The target is a cyclophilin-like domain-containing protein from Turicimonas. Its site is a patch of strands and loops where aromatic side chains lie beside acidic ones.

Target sequence: MAAEIYLECDGKEYSVSLNDSQEAKEFLKQLPQELKFEDYGAFERIAYLTKKLAPVGPANGFTPLTGDLTYYAPWGNLAVFIKDFRPSTGLYSLGTLSPEALKSIKESGSRKIRFYSKD

The starting design, a 90-residue minibinder: SSYELDLKDPRTISLLAMLSRFLDSVGALGGYDNVDYDSKSFQSLIRNMKRQIEENNYSPDFVEAVFREVAKQRGVSEEVTDKLLDYLLN

This is the structural model for those sequences.
Amino acid sequence: MAAEIYLECDGKEYSVSLNDSQEAKEFLKQLPQELKFEDYGAFERIAYLTKKLAPVGPANGFTPLTGDLTYYAPWGNLAVFIKDFRPSTGLYSLGTLSPEALKSIKESGSRKIRFYSKD
Amino acid sequence: SSYELDLKDPRTISLLAMLSRFLDSVGALGGYDNVDYDSKSFQSLIRNMKRQIEENNYSPDFVEAVFREVAKQRGVSEEVTDKLLDYLLN
């Protein structure tokens, strides 16, 4: 089942739409979690998870779009796409961020994002 | 080269995926022939790929063999391939 979770960036809260994949459900179970994101090239902000997710199914053909929240299985990192990019083997979608959440993330100096659920 | 890649080996498959992502990300910065090697964007790509090489204990010869295959598939010149390998392995 798809779920709505939240992120906080620089004191502001935004909703995040998770998809219904097994890996998104596993990410949900790890919340709350605060992560510091870093640049990866000009297209992504990434943060490594301490506990890796176990994605199910093939990770081919997915084309990330601006605002996608994703997981790159070979490295074990979350990636927030700040620009569209080409497909990568091992990249799995977890959900999407609103344009407002993405803008806040792009402008953040702290680069700290806290993900959490509301029971 | 005498180094042969076993495309059924999970380590080879994983490194192929990682170096493919790396090289695609480099190309997206404005093309392989126009890389700004001093940019923050490029340095972030190198830093993270080197982290993976170290964490997975990939030998330099293995990295080179896989990287040359990935670069060849993308039409990257030998000059740029050699330059990128120098950043990755040193």

Helix 1 of the binder lies against target Y72, P74, W75 and F85, with salt bridges from R21 to target E44 and from D24 to target R86. Helix 2 covers target E38, Y40, G41 and Y48. All structures and outcomes here are computed rather than measured, and real binding may differ. Swaps are always in the binder, and each mutant is compared with its parent, the best design so far.

The first mutant carries S25I and S44M. S25, on helix 1, grazes target Y40 and F85, while S44, on helix 2, hydrogen-bonds to the backbone of target G41. If both swaps are applied, predicted binding falls sharply. No reliable bound structure emerges. Methionine cannot replace the serine's hydrogen bond, and either larger side chain may crowd the interface.

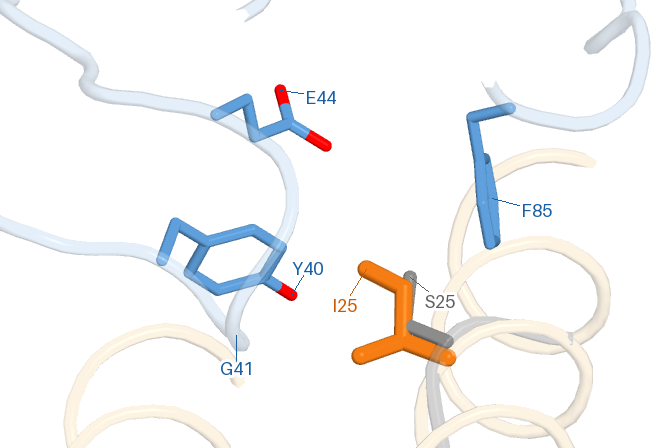
S25I near target Y40 and F85, with the old side chain gray, the new one orange and target residues blue. Each close-up shows one of several predicted models, with close polar atoms joined by dashes; the text goes by what most predictions agree on, which may be fewer bonds.

S2N changes a loop residue with no lasting target contact, and S41Y a helix 2 serine resting on target G41. Following these swaps, the target is expected to be bound better than by the parent. The tyrosine also reaches target A42, and binder K40 gains a salt bridge to target D39, though it nears target R111 and some hydrogen bonds disappear elsewhere. The broader contact may help. Both swaps are carried forward.

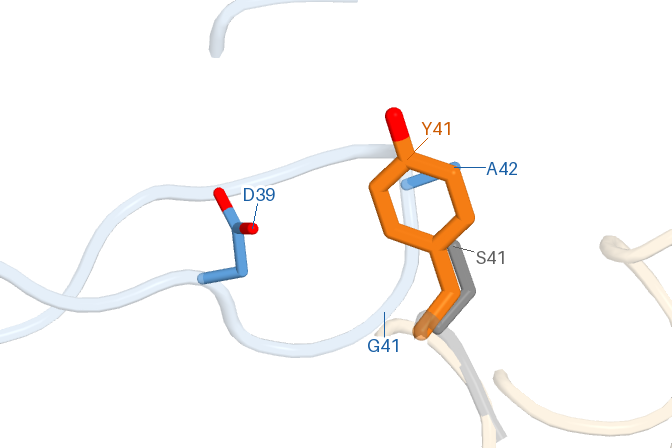
S41Y beside target D39, G41 and A42.

M18F and A28I alter helix 1, where M18 lies on target P74 and W75, and A28 on target F43 and F85. The prediction amounts to a large setback. Isoleucine keeps the alanine's partners, but phenylalanine loses target P74, suggesting that a rigid ring fits there less well than a flexible chain.

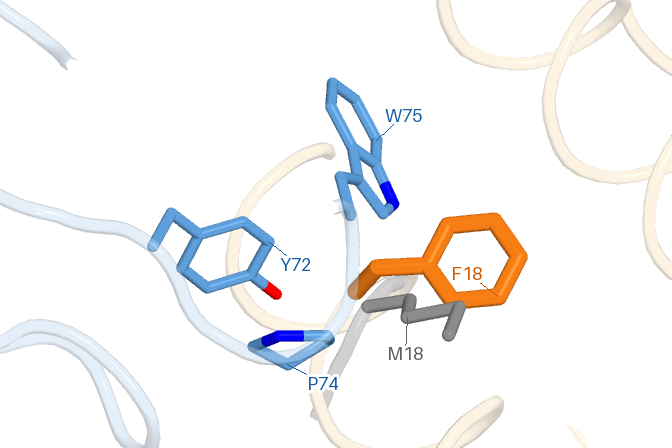
M18F beside target Y72, P74 and W75.

F22I, N48S and R51Y come together. F22 brushes target Y40; N48 touches target Y40 and W75 and hydrogen-bonds to target Y48, on which binder R51 also rests. In this mutant, modelled binding suffers badly. Serine keeps the aromatic neighbors but loses the hydrogen bond, probably being too short, and a new bond from binder Q52 to target Y48 does not appear to compensate.

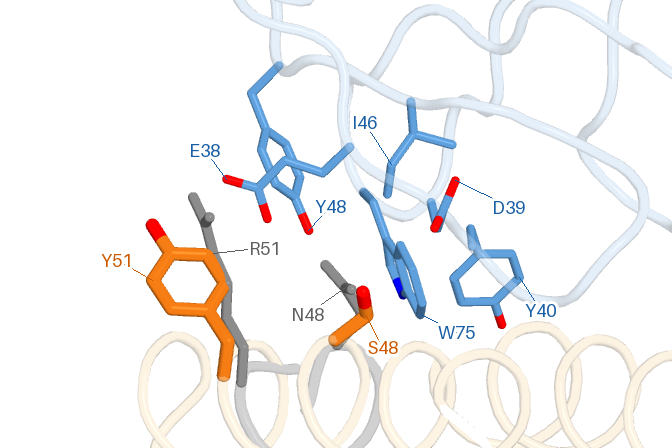
N48S and R51Y near target Y40, Y48 and W75.

S44N replaces the serine bonded to the backbone of target G41, and Q52A shortens a helix 2 glutamine lying on target W75. The computed reading is a large loss of affinity. Asparagine bonds to the backbone of target D39 instead, while alanine still touches the tryptophan. The shifted bond or the smaller covering surface could be responsible.

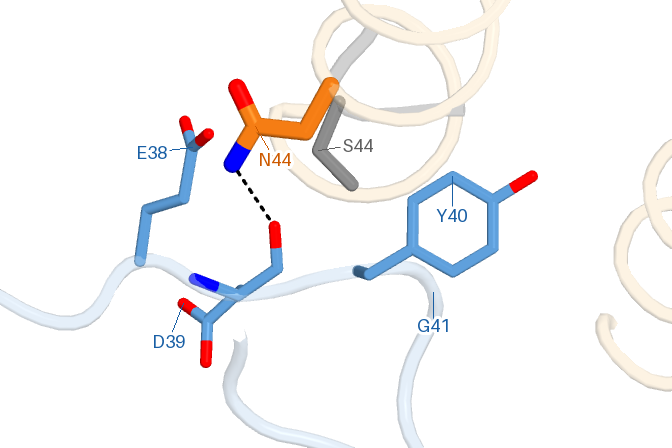
S44N beside target D39, Y40 and G41.

M18Y, L45W and R51F put rings where M18 meets target P74 and W75, L45 meets target Y40 and G41, and R51 meets target Y48. With these installed, the design is predicted to be a much inferior binder. Its placement is uncertain, perhaps because the closely fitted surface cannot absorb so much bulk.

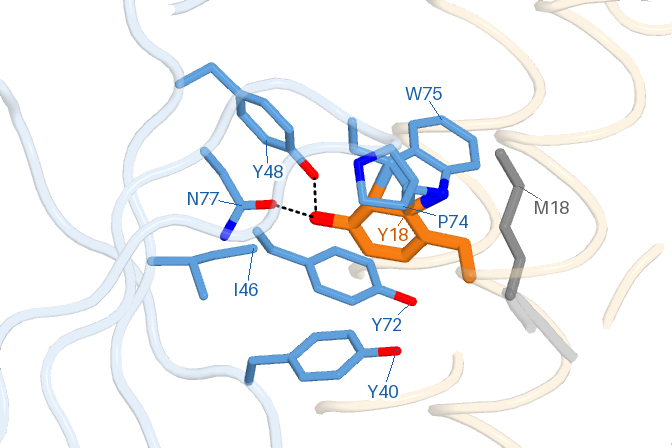
M18Y near target Y72, P74 and W75.

L29I alters a helix 1 contact with target A42, and Q52E charges the residue against target W75. If these swaps are made, binding is expected to drop steeply. The complex has no dependable arrangement. A carboxylate is a poor partner for an aromatic face, although isoleucine's branching could also disturb the fit.

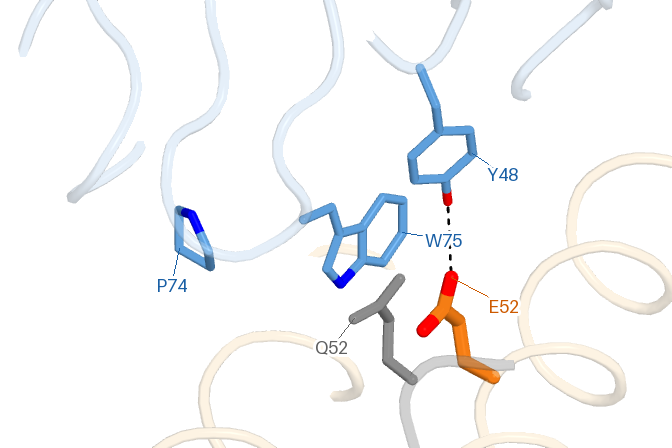
Q52E near target Y48, P74 and W75.

M18R and A28I replace the methionine on target P74 and W75 and the alanine on target F43 and F85. Following this pair, the target is predicted to be held far more weakly, with no settled binding geometry. Burying a charge may be costly, but A28I also accompanied M18F and could contribute to both losses.

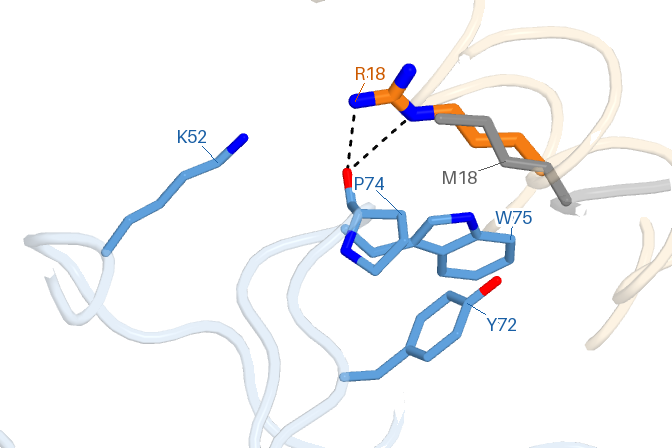
M18R near target Y72, P74 and W75.

Y41G removes the ring on target G41 and A42, N48G removes the amide bonded to target Y48, and E69Y changes a helix 3 position outside the interface. In sum, the prediction is a severe setback. Both new glycines only skim the target. Besides giving up contact, glycine tends to destabilize helices and may loosen helix 2.

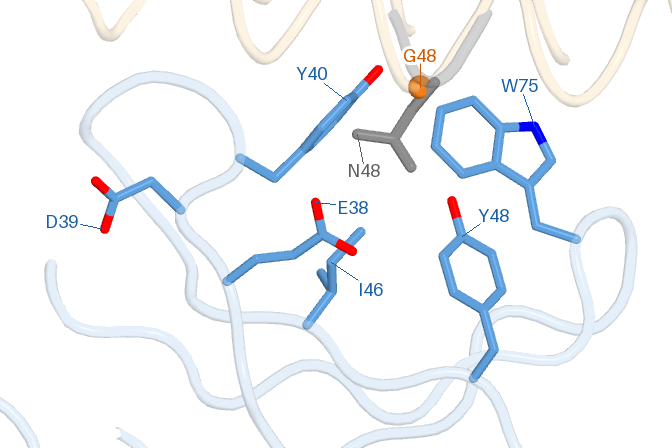
N48G beside target Y40, Y48 and W75.

R47E, M49I and Q52L all fall on helix 2. R47 forms a salt bridge with target E38, while M49 grazes target W75 and Q52 rests on it. Here computed binding suffers greatly, and the binder cannot be placed with confidence. Charge reversal is a plausible cause, since it would set one carboxylate against another.

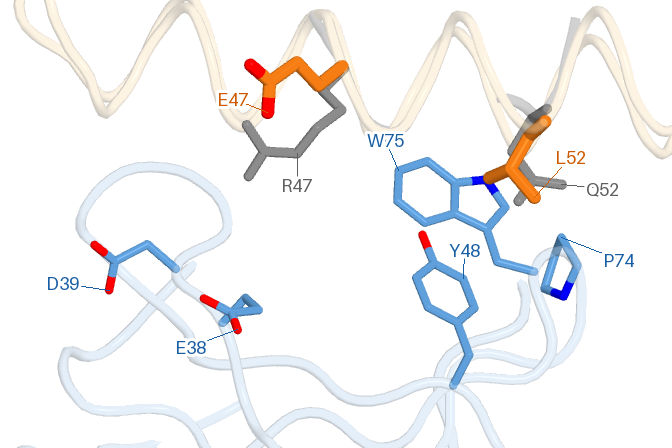
Q52L and R47E with target E38, Y48 and W75.

N48W replaces the asparagine bonded to target Y48, and Q52V the glutamine on target W75. The likely result, as modelled, is much lower affinity. Tryptophan spreads over target E38, Y40, I46, Y48 and W75 but lacks the hydrogen bond; valine retains target W75. Wider contact seems no substitute for a matched polar group, though valine's poor fit to helices may also matter.

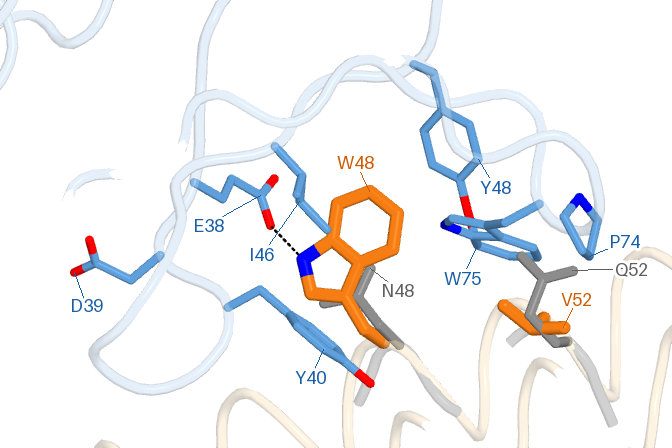
N48W and Q52V near target Y40, I46, Y48 and W75.

A28T, Y41F and R47K are chemically modest. A28 touches target F43 and F85, Y41 touches target G41 and A42, and R47 pairs with target E38. With these in place, the binder is expected to prove far inferior. No trustworthy complex shows why, though threonine may crowd the phenylalanines and lysine may pair less well than arginine.

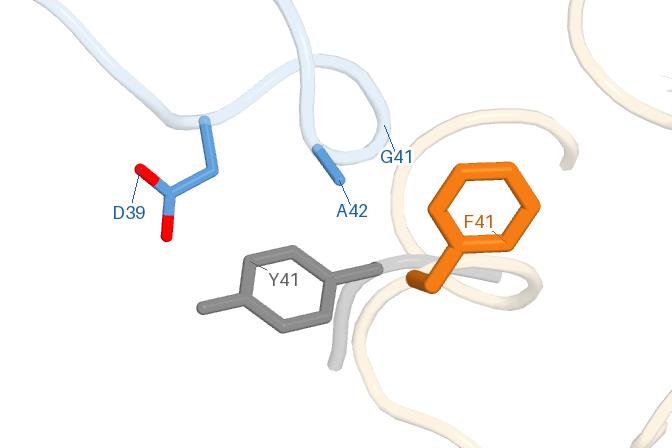
Y41F beside target D39, G41 and A42.

M18Q changes the methionine on target P74 and W75, Y41S returns the residue on target G41 and A42 to serine, and V66A trims helix 3 away from the interface. If all are applied, predicted binding rises greatly. Glutamine keeps the methionine's contacts and adds a hydrogen bond to target W75, while the contact of binder position 41 with target A42 and the salt bridge of binder K40 lapse. A slender amide suits tryptophan, whose ring NH is a donor, so this bond is a likely contributor, though no mutant isolates it. This design becomes the parent.

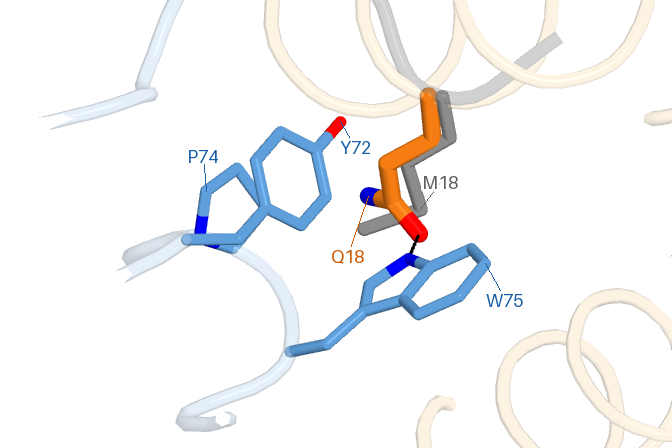
M18Q beside target Y72, P74 and W75.

The next mutant combines R21K, F22Y and S44H. R21 pairs with target E44 and lies against target Y40, Y72 and S88; F22 brushes target Y40; S44 bonds to target G41. Following these swaps, the modelled hold on the target is much weaker than the parent's. Lysine keeps the salt bridge but loses target Y40, tyrosine remains peripheral, and histidine bonds to the backbone of target D39 instead. Arginine's flat head may suit these aromatic surroundings better than charge alone.

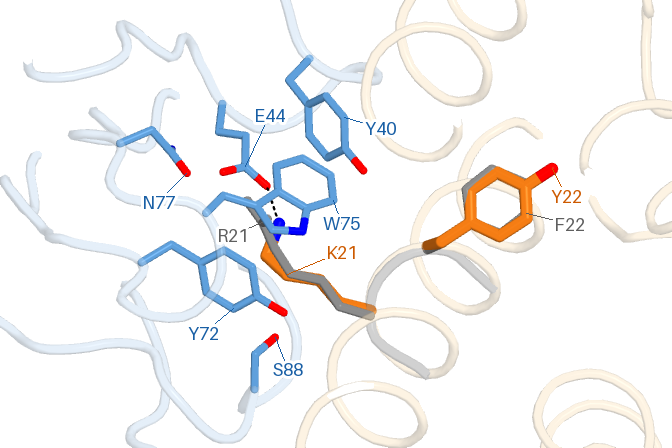
R21K and F22Y near target Y40, E44 and Y72.

L19F, on helix 1, and E55I, on helix 2, replace residues that make no persistent contact with the target. The predicted balance is an improvement, and both swaps are kept. Neither new side chain engages the target, but binder M49 now settles on target W75, and Q52 gives up a hydrogen bond to target Y48. The contacts do not clearly explain the gain, which may be indirect.

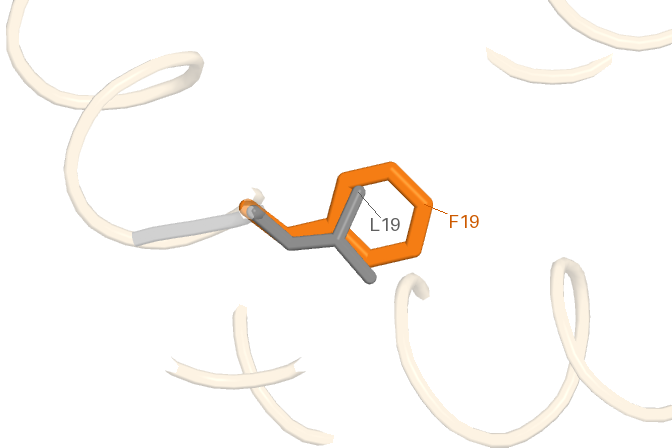
L19F, with no target residue close enough to be drawn.

L45V and M49G shrink the leucine on target Y40 and G41 and the methionine on target W75. For this pair, predicted binding suffers heavily, and no clear docking remains. The swaps probably strip nonpolar cover from the target's rings, and both residues favor a helix less than those they replace.

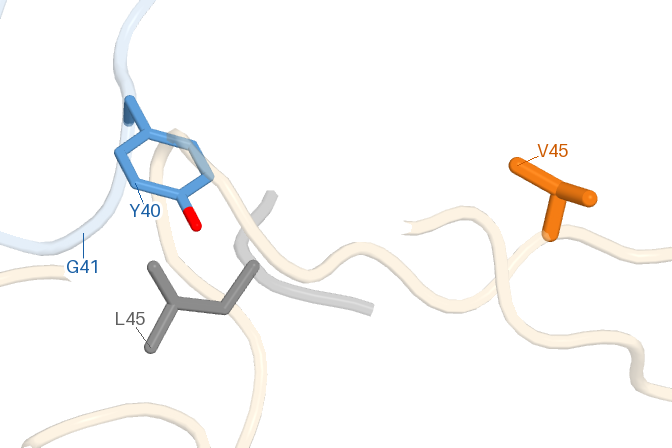
L45V, laid onto the parent's pose, beside target Y40 and G41.

A17Y enlarges a helix 1 alanine touching target T89. With it, Q18L replaces the amide bonded to target W75, and N48F the amide bonded to target E38 and Y48. The prediction reads as a major loss of affinity. The bound geometry is unresolved, but neither leucine nor phenylalanine could supply those side-chain hydrogen bonds.

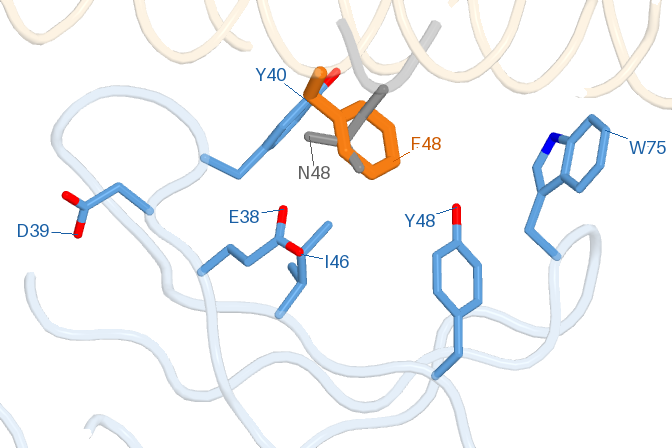
N48F near target E38, Y40, Y48 and W75.

S44H and M49V change the serine bonded to target G41 and the methionine on target W75. With these installed, the design is computed to be a far poorer binder. Valine still reaches the tryptophan, while histidine lies against target D39 and bonds to its backbone. Every mutant that enlarges S44 fares badly, suggesting that serine fits best, although each carries other swaps.

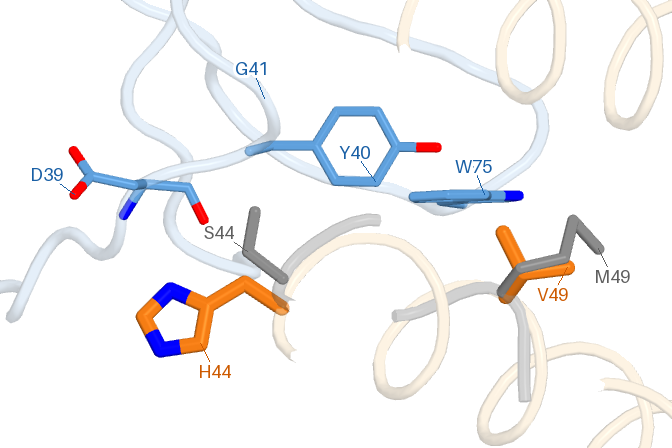
S44H and M49V with target D39, G41 and W75.

S41I and N48W enlarge the serine on target G41 and the asparagine bonded to target E38 and Y48. If both are introduced, expected binding goes down markedly. Isoleucine adds target A42. Tryptophan again spreads widely and here bonds to target E38, but not to target Y48, and binder A28 loses target F85. The added bulk may shift the binder on its site.

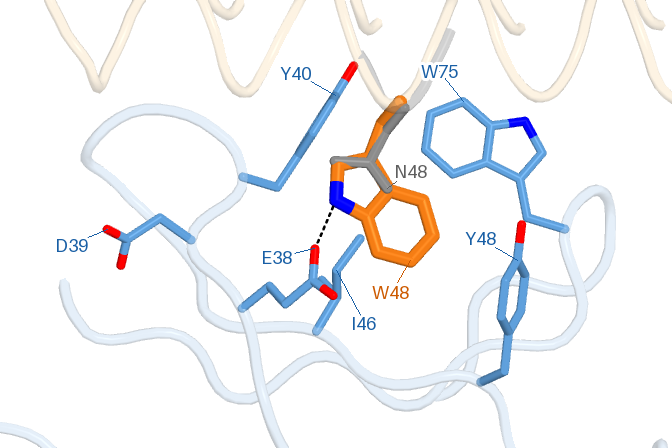
N48W near target E38, I46, Y48 and W75.

The best design overall is the mutant that adds L19F and E55I to the inherited S2N, M18Q and V66A. It is predicted to bind far better than the starting design, with a confidently modelled interface.

Its sequence: SNYELDLKDPRTISLLAQFSRFLDSVGALGGYDNVDYDSKSFQSLIRNMKRQIEINNYSPDFVEAAFREVAKQRGVSEEVTDKLLDYLLN

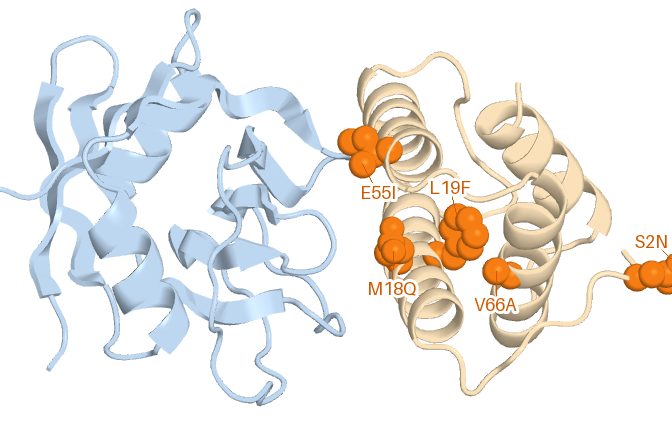
The final complex, with the target pale blue, the binder pale orange and side chains that differ from the start as orange spheres.

The predictions favor a binder that covers this target's aromatic rings while meeting its polar groups precisely, though grouped swaps leave each preference an inference. On helix 1, they favor glutamine at 18 to bond with target W75, arginine at 21 against target E44 and Y72, and small alanines at 17 and 28. D24, never varied, pairs with target R86.

On helix 2, they favor serine at 44 for the backbone of target G41, arginine at 47 for target E38, and asparagine at 48 for target E38 and Y48. Binder L45 covers target Y40, R51 rests on target Y48, and the long, uncharged M49 and Q52 lie on target W75. Binder position 41 accommodates serine or tyrosine. The predictions disfavor aromatic bulk at binder positions 18 and 48, larger residues at 28 and 44, acids at 47 and 52, and glycine within helix 2.